# Antibody contacts on a UPF0223 family protein

A helical glutamate stands out at this site on the UPF0223 family protein from Bacillaceae, with four side chains of the starting antibody Fv gathered around it. Nearby lie more acidic residues, a hydrophobic patch and a loop. All structures and outcomes here are computed, and none has been measured.

Target sequence: MSDQVYFPISQNWSTEEVIDVVQFFEVVHQAYMKGASREEIMSAYRAFQQVVPSKSEEKQHFKEYEKQSGEIPFYVVRNAKQAKAGAIIRMN

Starting Fv: VH: QVQLVQSGAEVKKPGSSVKVSCKASGGTGRFNLYSWVRQAPGQGLEWMGGIIAIFDYVNYAQKFQGRVTITADESTSTAYMELSSLRSEDTAVYYCARRGGKSLGTGTFEEVWGQGTLVTVSS VL: AIRMTQSPSSVSASVGDRVTITCRASQGILYYLAWYQQKPGRAPKLLISTASGRQSGVPSRFSGGGSGRGFTLTISSLQLEDFATYYCQQYYSKESTFGQGTKVEIK

Here is the predicted structure of the unmutated complex.
Amino acid sequence: MSDQVYFPISQNWSTEEVIDVVQFFEVVHQAYMKGASREEIMSAYRAFQQVVPSKSEEKQHFKEYEKQSGEIPFYVVRNAKQAKAGAIIRMN
Amino acid sequence: QVQLVQSGAEVKKPGSSVKVSCKASGGTGRFNLYSWVRQAPGQGLEWMGGIIAIFDYVNYAQKFQGRVTITADESTSTAYMELSSLRSEDTAVYYCARRGGKSLGTGTFEEVWGQGTLVTVSS
Amino acid sequence: AIRMTQSPSSVSASVGDRVTITCRASQGILYYLAWYQQKPGRAPKLLISTASGRQSGVPSRFSGGGSGRGFTLTISSLQLEDFATYYCQQYYSKESTFGQGTKVEIK
């Protein structure tokens, strides 16, 4: 718990869906740490969207992650969308 | 360079239980999926269940629900599968497999398999 | 549970032949389909995931295709080391399932 960021996992998700969701938030965390490439962020976000296609549910998950981590997935995705190919997104 | 080493072969009587271990060496992912798959002599592969170890998130095949328990101990990098109320038709090789995270470019994943554990159920 | 049906159940072929194995899902599984190769006495080996994504170290003669409910594994030019049993697996639903297997034998 103390050294890791966790968030609620839906019991409706398959193991593959859980992996996709968790992997997206791990990429968000990397953007706050060492940085993450635009391509990594966008690929992980697209996989997340397949599991959570509703924007209202996406906002709920983003808000819960922010509450636990202090990191803002929306800004990571926005910065990746606005960046050039190959850019490294680094949040401070 | 992940390797999975399973516990040794076992001979069991009907009605008993077996617990097979699967120890991973190497690997660096923060979350790992351990799956258990069995294969009876001359038969195909049969998925039993899987666990995402860090979250203790477990799914079982309905056929084994109530008889199988899958657990993991992240401190030792070891997954376990326990099958109870054994019958002769449970005679099979029991495999574990470990999958890490997906490649973000392709969506593919790496997966390694243990050597298998023969469980023989006979009177 | 989602039933996976492979065809053919076996095929006899010669080195150099093109072999195609079909896997059908009882319902849509998008692209969450893997192909495995298994030789006698050995653990299965993952060849392809995401229906078409070839694993590192798998020869380019192996290709996967399809989506939804129908999938194929093609070996474009069969080699001696390719004689084995092949399984498809869906990992779309909470309960993953394998096909019944296709045995590729030397003619």

Numbering runs sequentially along each chain, so the glutamate is target Glu16. Each mutant is built on and compared with the current lead, initially the starting Fv.

## The helical face

Heavy-chain Gly101 to Thr with heavy-chain Leu104 to His gives a predicted loss. In CDR-H3, Gly101 only grazes target Gln23, while Leu104 rests against target Gln23, Glu40 and Ala44 and hydrogen-bonds through its backbone to Ser43. The mutant cannot be placed reliably, so its contacts offer no explanation.

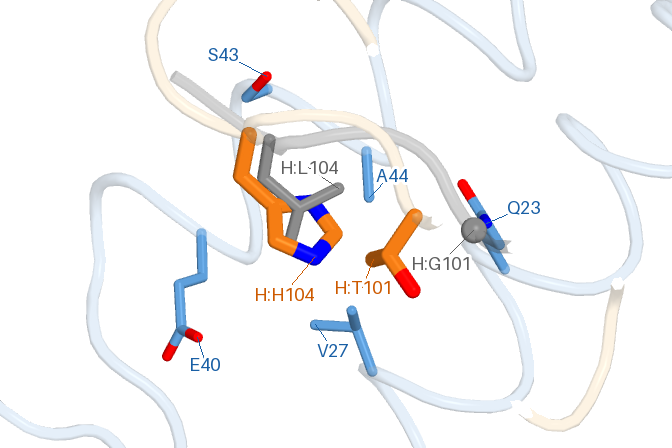
Heavy-chain Leu104 to His and Gly101 to Thr near target Gln23, Glu40 and Ala44, with old side chains gray, new ones orange and target residues blue. Only one of the repeated predictions is pictured each time, with dashes for its possible hydrogen bonds; the discussion ignores those that don't recur across predictions.

With heavy-chain Ile52 to Lys and Gly101 to Asp, predicted binding is reduced. Ile52, in CDR-H2, lies against target Thr15 and Val18, where a charge would plausibly be unwelcome. Again the binding geometry is uncertain, and neither substitution can be singled out.

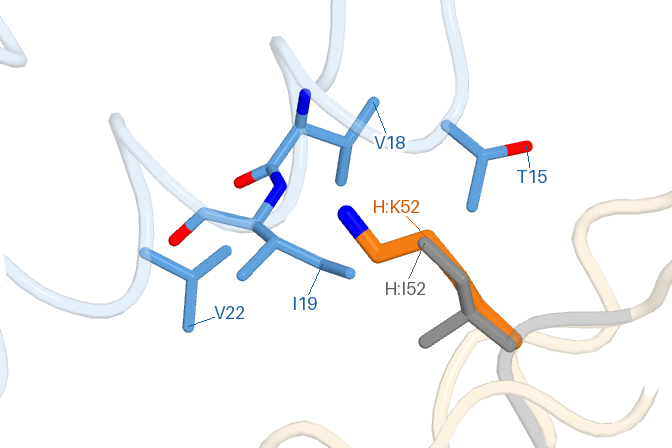
Heavy-chain Ile52 to Lys, overlaid on the earlier pose, near target Thr15 and Val18.

Heavy-chain Lys102 to Arg plus light-chain Tyr32 to Arg is predicted to be advantageous and becomes the current lead. Lys102 forms salt bridges with target Glu16 and Asp20; Arg102 keeps the one to Asp20 and a backbone hydrogen bond to target Gln23. In CDR-L1, light-chain position 32 exchanges packing on Glu16 for a second bridge to Asp20. Extra positive charge probably suits this acidic patch, though the credit belongs to the pair.

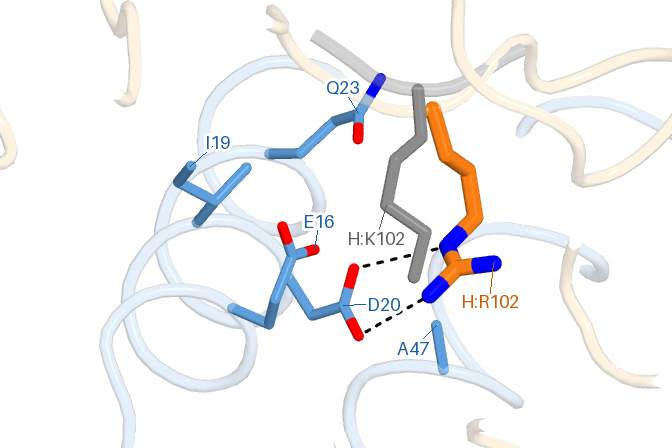
Heavy-chain Lys102 to Arg beside target Glu16, Asp20 and Gln23.

Heavy-chain Ile54 to Arg increases predicted affinity and is carried forward. The isoleucine has no stable contact in the current lead, whereas arginine reaches from CDR-H2 to target Glu26. That new salt bridge is the likely reason, perhaps helped by heavy-chain Phe31 gaining contact with target Ile19 and Gln23.

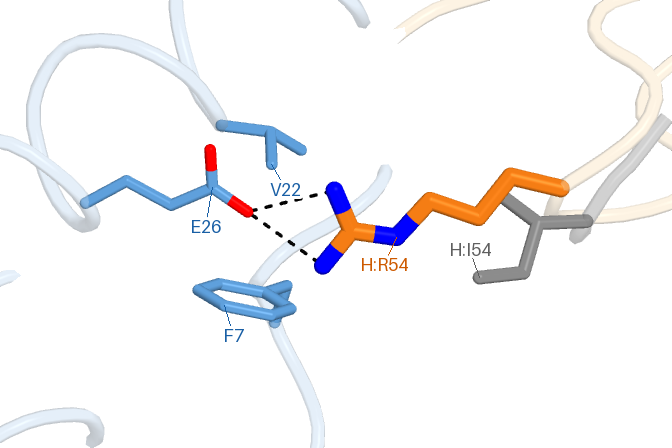
Heavy-chain Ile54 to Arg near target Phe7, Val22 and Glu26.

## The target loop and hydrophobic patch

Combining heavy-chain Arg30 to Ser and Tyr57 to Ile produces a large predicted loss. In CDR-H1, serine gives up a salt bridge to target Glu26. In CDR-H2, Tyr57 covers target Ile9, Gln11, Thr15 and Val18 and hydrogen-bonds to the backbone of Ser10, Gln11 and Trp13. Isoleucine, lacking a hydroxyl, keeps only the packing on Ile9 and Val18.

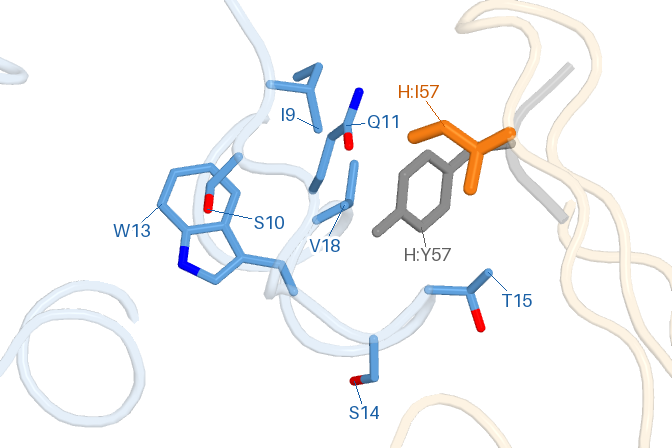
Heavy-chain Tyr57 to Ile beside target Ile9, Ser10, Gln11, Trp13 and Val18.

The mutant with heavy-chain Phe31 to Ile and Phe109 to Leu is less likely to bind, by the model. Ile31 meets the same target residues as phenylalanine: Ile19, Val22 and Gln23. Position 109, in CDR-H3, loses only a faint contact with target Glu16, so the contacts explain little.

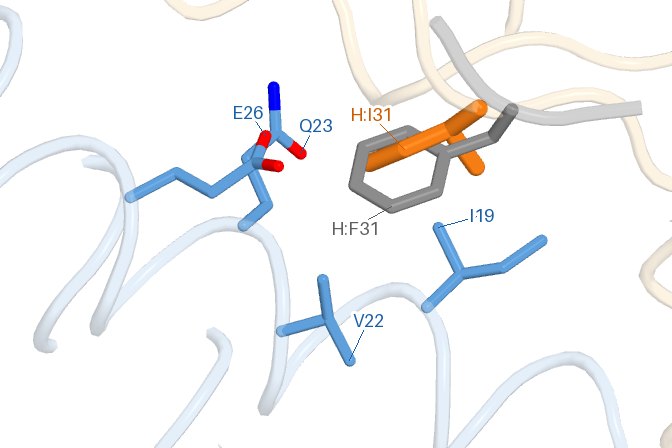
Heavy-chain Phe31 to Ile against target Ile19, Val22 and Gln23.

Heavy-chain Tyr57 to Ile, now with light-chain Tyr91 to Leu, sharply decreases predicted affinity. Leu91 preserves the CDR-L3 contact with target Glu16, but Ile57 touches only target Val18. Two large losses sharing this substitution suggest that the tyrosine's hydrogen bonds to the loop matter, although it is never replaced alone.

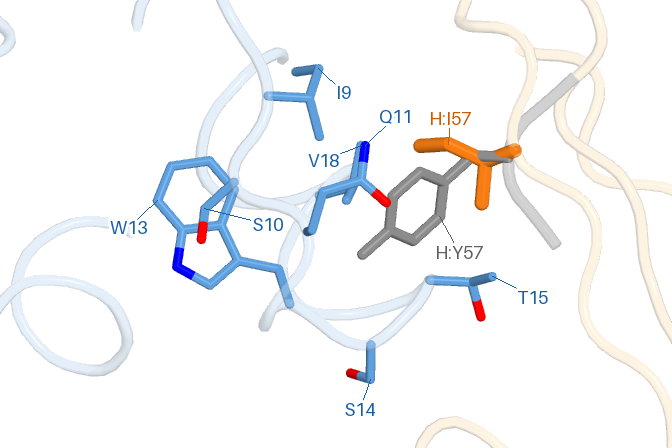
Heavy-chain Tyr57 to Ile near target Ser10, Gln11, Trp13 and Val18.

## Heavy-chain loops around target Glu16 and Glu26

Heavy-chain Arg99 to Lys together with Arg102 to Asn is predicted to be damaging. Lys99, in CDR-H3, keeps a salt bridge to target Glu16 and adds one to Asp20, but the short, neutral Asn102 loses hold of target Asp20 and Gln23. The antibody shifts, and heavy-chain Arg54 parts from target Glu26. Arg102 may help fix the binding orientation.

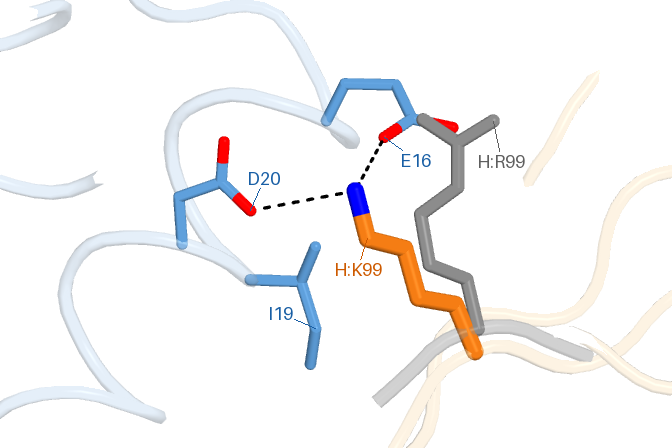
Heavy-chain Arg99 to Lys near target Glu16, Ile19 and Asp20, with the old binder overlaid on the new pose.

Predicted binding is greatly reduced by heavy-chain Phe55 to Tyr with Arg99 to Lys. Lysine retains the contacts with target Glu16. Phe55, in CDR-H2, nestles among target Phe7, Ile9 and Val22, while tyrosine keeps only Val22. A hydroxyl may fit poorly in this nonpolar patch, though the lysine could also contribute.

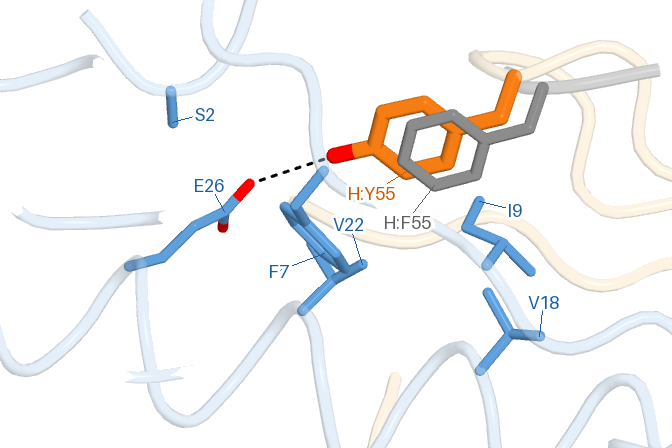
Heavy-chain Phe55 to Tyr near target Phe7, Ile9 and Val22.

On its own, heavy-chain Phe109 to Leu gives a predicted loss. Only a glancing contact with target Glu16 disappears, so the ring may instead support the shape of CDR-H3. This substitution could account for the earlier result with heavy-chain Phe31 to Ile.

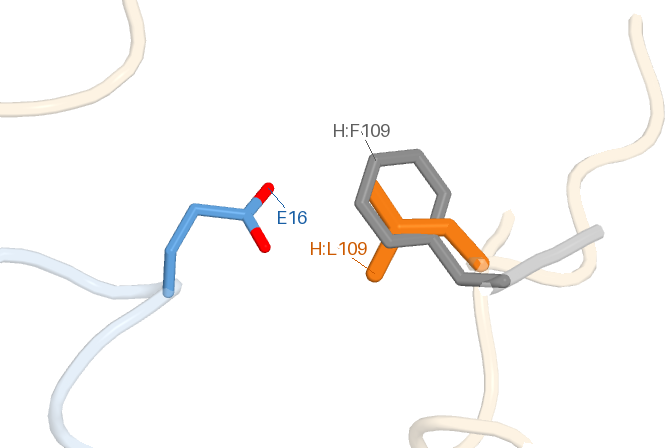
Heavy-chain Phe109 to Leu near target Glu16.

For heavy-chain Arg30 to Tyr with Gly101 to Tyr, predicted affinity decreases. Tyr30 forfeits the bridge to target Glu26. Tyr101 gains a hydrogen bond to target Glu16 and packing on Ile19, but neighbouring Arg102 lets go of target Asp20 and Gln23. A bulky ring in place of glycine may disturb CDR-H3.

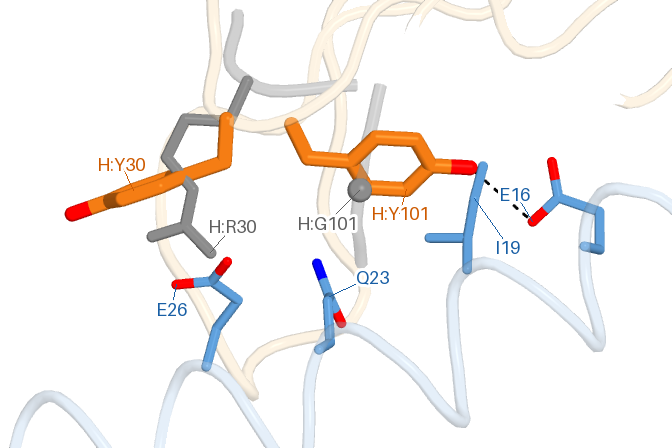
Heavy-chain Gly101 to Tyr and Arg30 to Tyr near target Glu16, Ile19, Gln23 and Glu26.

Heavy-chain Phe31 to Arg leaves the antibody less likely to bind, by the model. Arginine still lies along target Ile19, Val22 and Gln23 and adds a salt bridge to Glu26, but heavy-chain Arg54 loses its own. The mutant seems merely to swap one bridge for another while giving up a ring suited to hydrophobic neighbours.

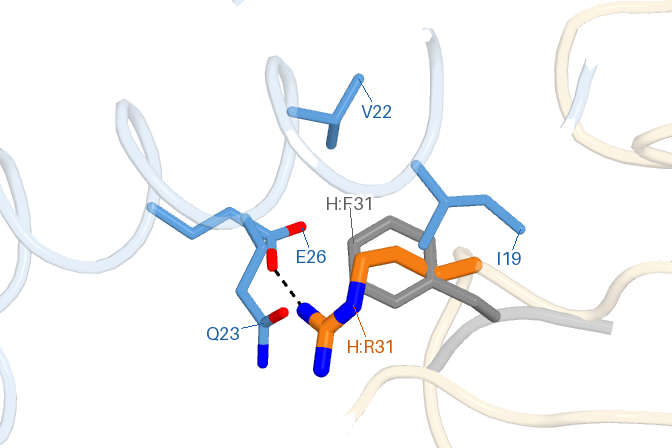
Heavy-chain Phe31 to Arg beside target Ile19, Val22, Gln23 and Glu26.

## Light-chain loops and heavy-chain partners

Heavy-chain Phe55 to Val with light-chain Lys94 to Leu is predicted to be highly damaging. The smaller Val55 keeps target Phe7 and Ile9 but misses Val22. In CDR-L3, Lys94 hydrogen-bonds to the backbone of target Gln11 and lies against Asn12 and Trp13; leucine only skims that loop. Heavy-chain Tyr57 also loses its bond to target Ser10, so the grip probably loosens in several places.

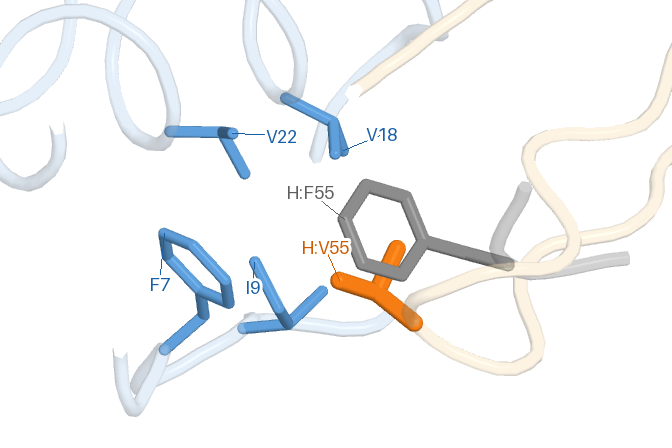
Heavy-chain Phe55 to Val near target Phe7, Ile9 and Val22.

A large predicted loss follows heavy-chain Leu104 to Glu with light-chain Arg32 to Gly. Glu104 gives up contact with target Gln23, Ser43 and Ala44 and sits close to the like-charged Glu40. Gly32 drops the bridge to target Asp20. Both make the antibody more negative, which probably suits this acidic surface badly.

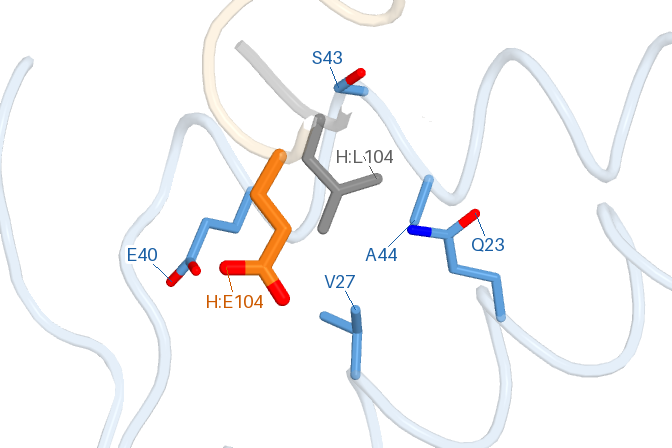
Heavy-chain Leu104 to Glu near target Gln23, Glu40, Ser43 and Ala44.

With heavy-chain Arg30 to Ser and light-chain Ser96 to Trp, predicted binding is improved, and the mutant becomes the current lead. Ser30 loses the bridge to target Glu26, which heavy-chain Arg54 still engages. Light-chain position 96, in CDR-L3, goes from no stable contact to packing on target Thr15. Heavy-chain Asn59 gains a hydrogen bond to Thr15, and heavy-chain Arg102 a bridge to target Glu16. The large indole plausibly fills spare room, though its effect is not isolated. The result also points to heavy-chain Tyr57 to Ile as the main cost in the earlier Ser30 mutant.

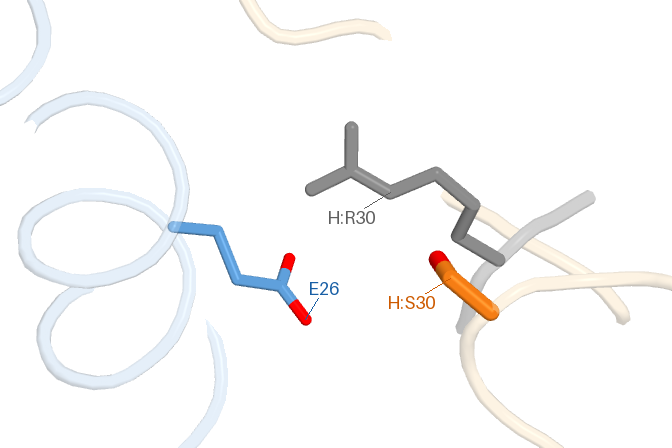
Heavy-chain Arg30 to Ser near target Glu26.

Heavy-chain Arg54 to Phe with light-chain Tyr92 to Thr reduces predicted binding. Thr92 keeps the hydrogen bond to target Ser14, which needs only the CDR-L3 backbone. Phe54 finds target Phe7 but abandons the remaining salt bridge to Glu26, apparently a poor exchange.

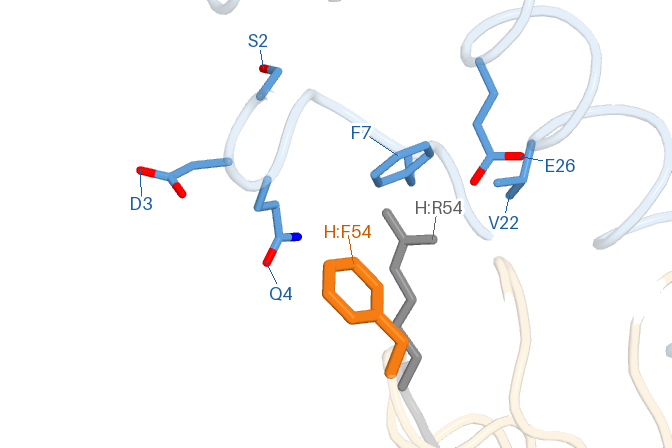
Heavy-chain Arg54 to Phe near target Phe7, Val22 and Glu26.

## The whole interface

The best design carries heavy-chain Ser30, Arg54 and Arg102 with light-chain Arg32 and Trp96. It shows a large predicted gain over the starting Fv, and its interface is modelled with confidence.

Final Fv: VH: QVQLVQSGAEVKKPGSSVKVSCKASGGTGSFNLYSWVRQAPGQGLEWMGGIIARFDYVNYAQKFQGRVTITADESTSTAYMELSSLRSEDTAVYYCARRGGRSLGTGTFEEVWGQGTLVTVSS VL: AIRMTQSPSSVSASVGDRVTITCRASQGILYRLAWYQQKPGRAPKLLISTASGRQSGVPSRFSGGGSGRGFTLTISSLQLEDFATYYCQQYYSKEWTFGQGTKVEIK

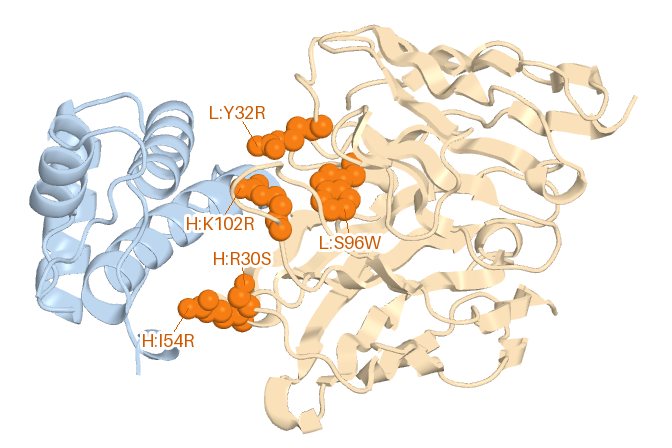
The final complex, with the target pale blue, the binder pale orange and side chains that differ from the start as orange spheres.

The predictions favor long, positive side chains facing the target's acids: heavy-chain Arg102 and light-chain Arg32 at Glu16 and Asp20, and heavy-chain Arg54 at Glu26. They favor nonpolar bulk between and beside these charges, with heavy-chain Phe31 and Phe55 on the patch formed by target Phe7, Ile19 and Val22, heavy-chain Leu104 near target Ala44, and heavy-chain Ile52 and light-chain Trp96 at target Thr15. The target loop appears to want hydrogen-bond donors for its backbone, supplied by heavy-chain Tyr57 and light-chain Lys94.

They also favor keeping heavy-chain Gly101 and Phe109, despite their sparse contacts. With the caution that most evidence comes from paired substitutions, the things to avoid are negative charge near target Glu40, polar or smaller replacements on the hydrophobic patch, and new contacts that displace existing salt bridges.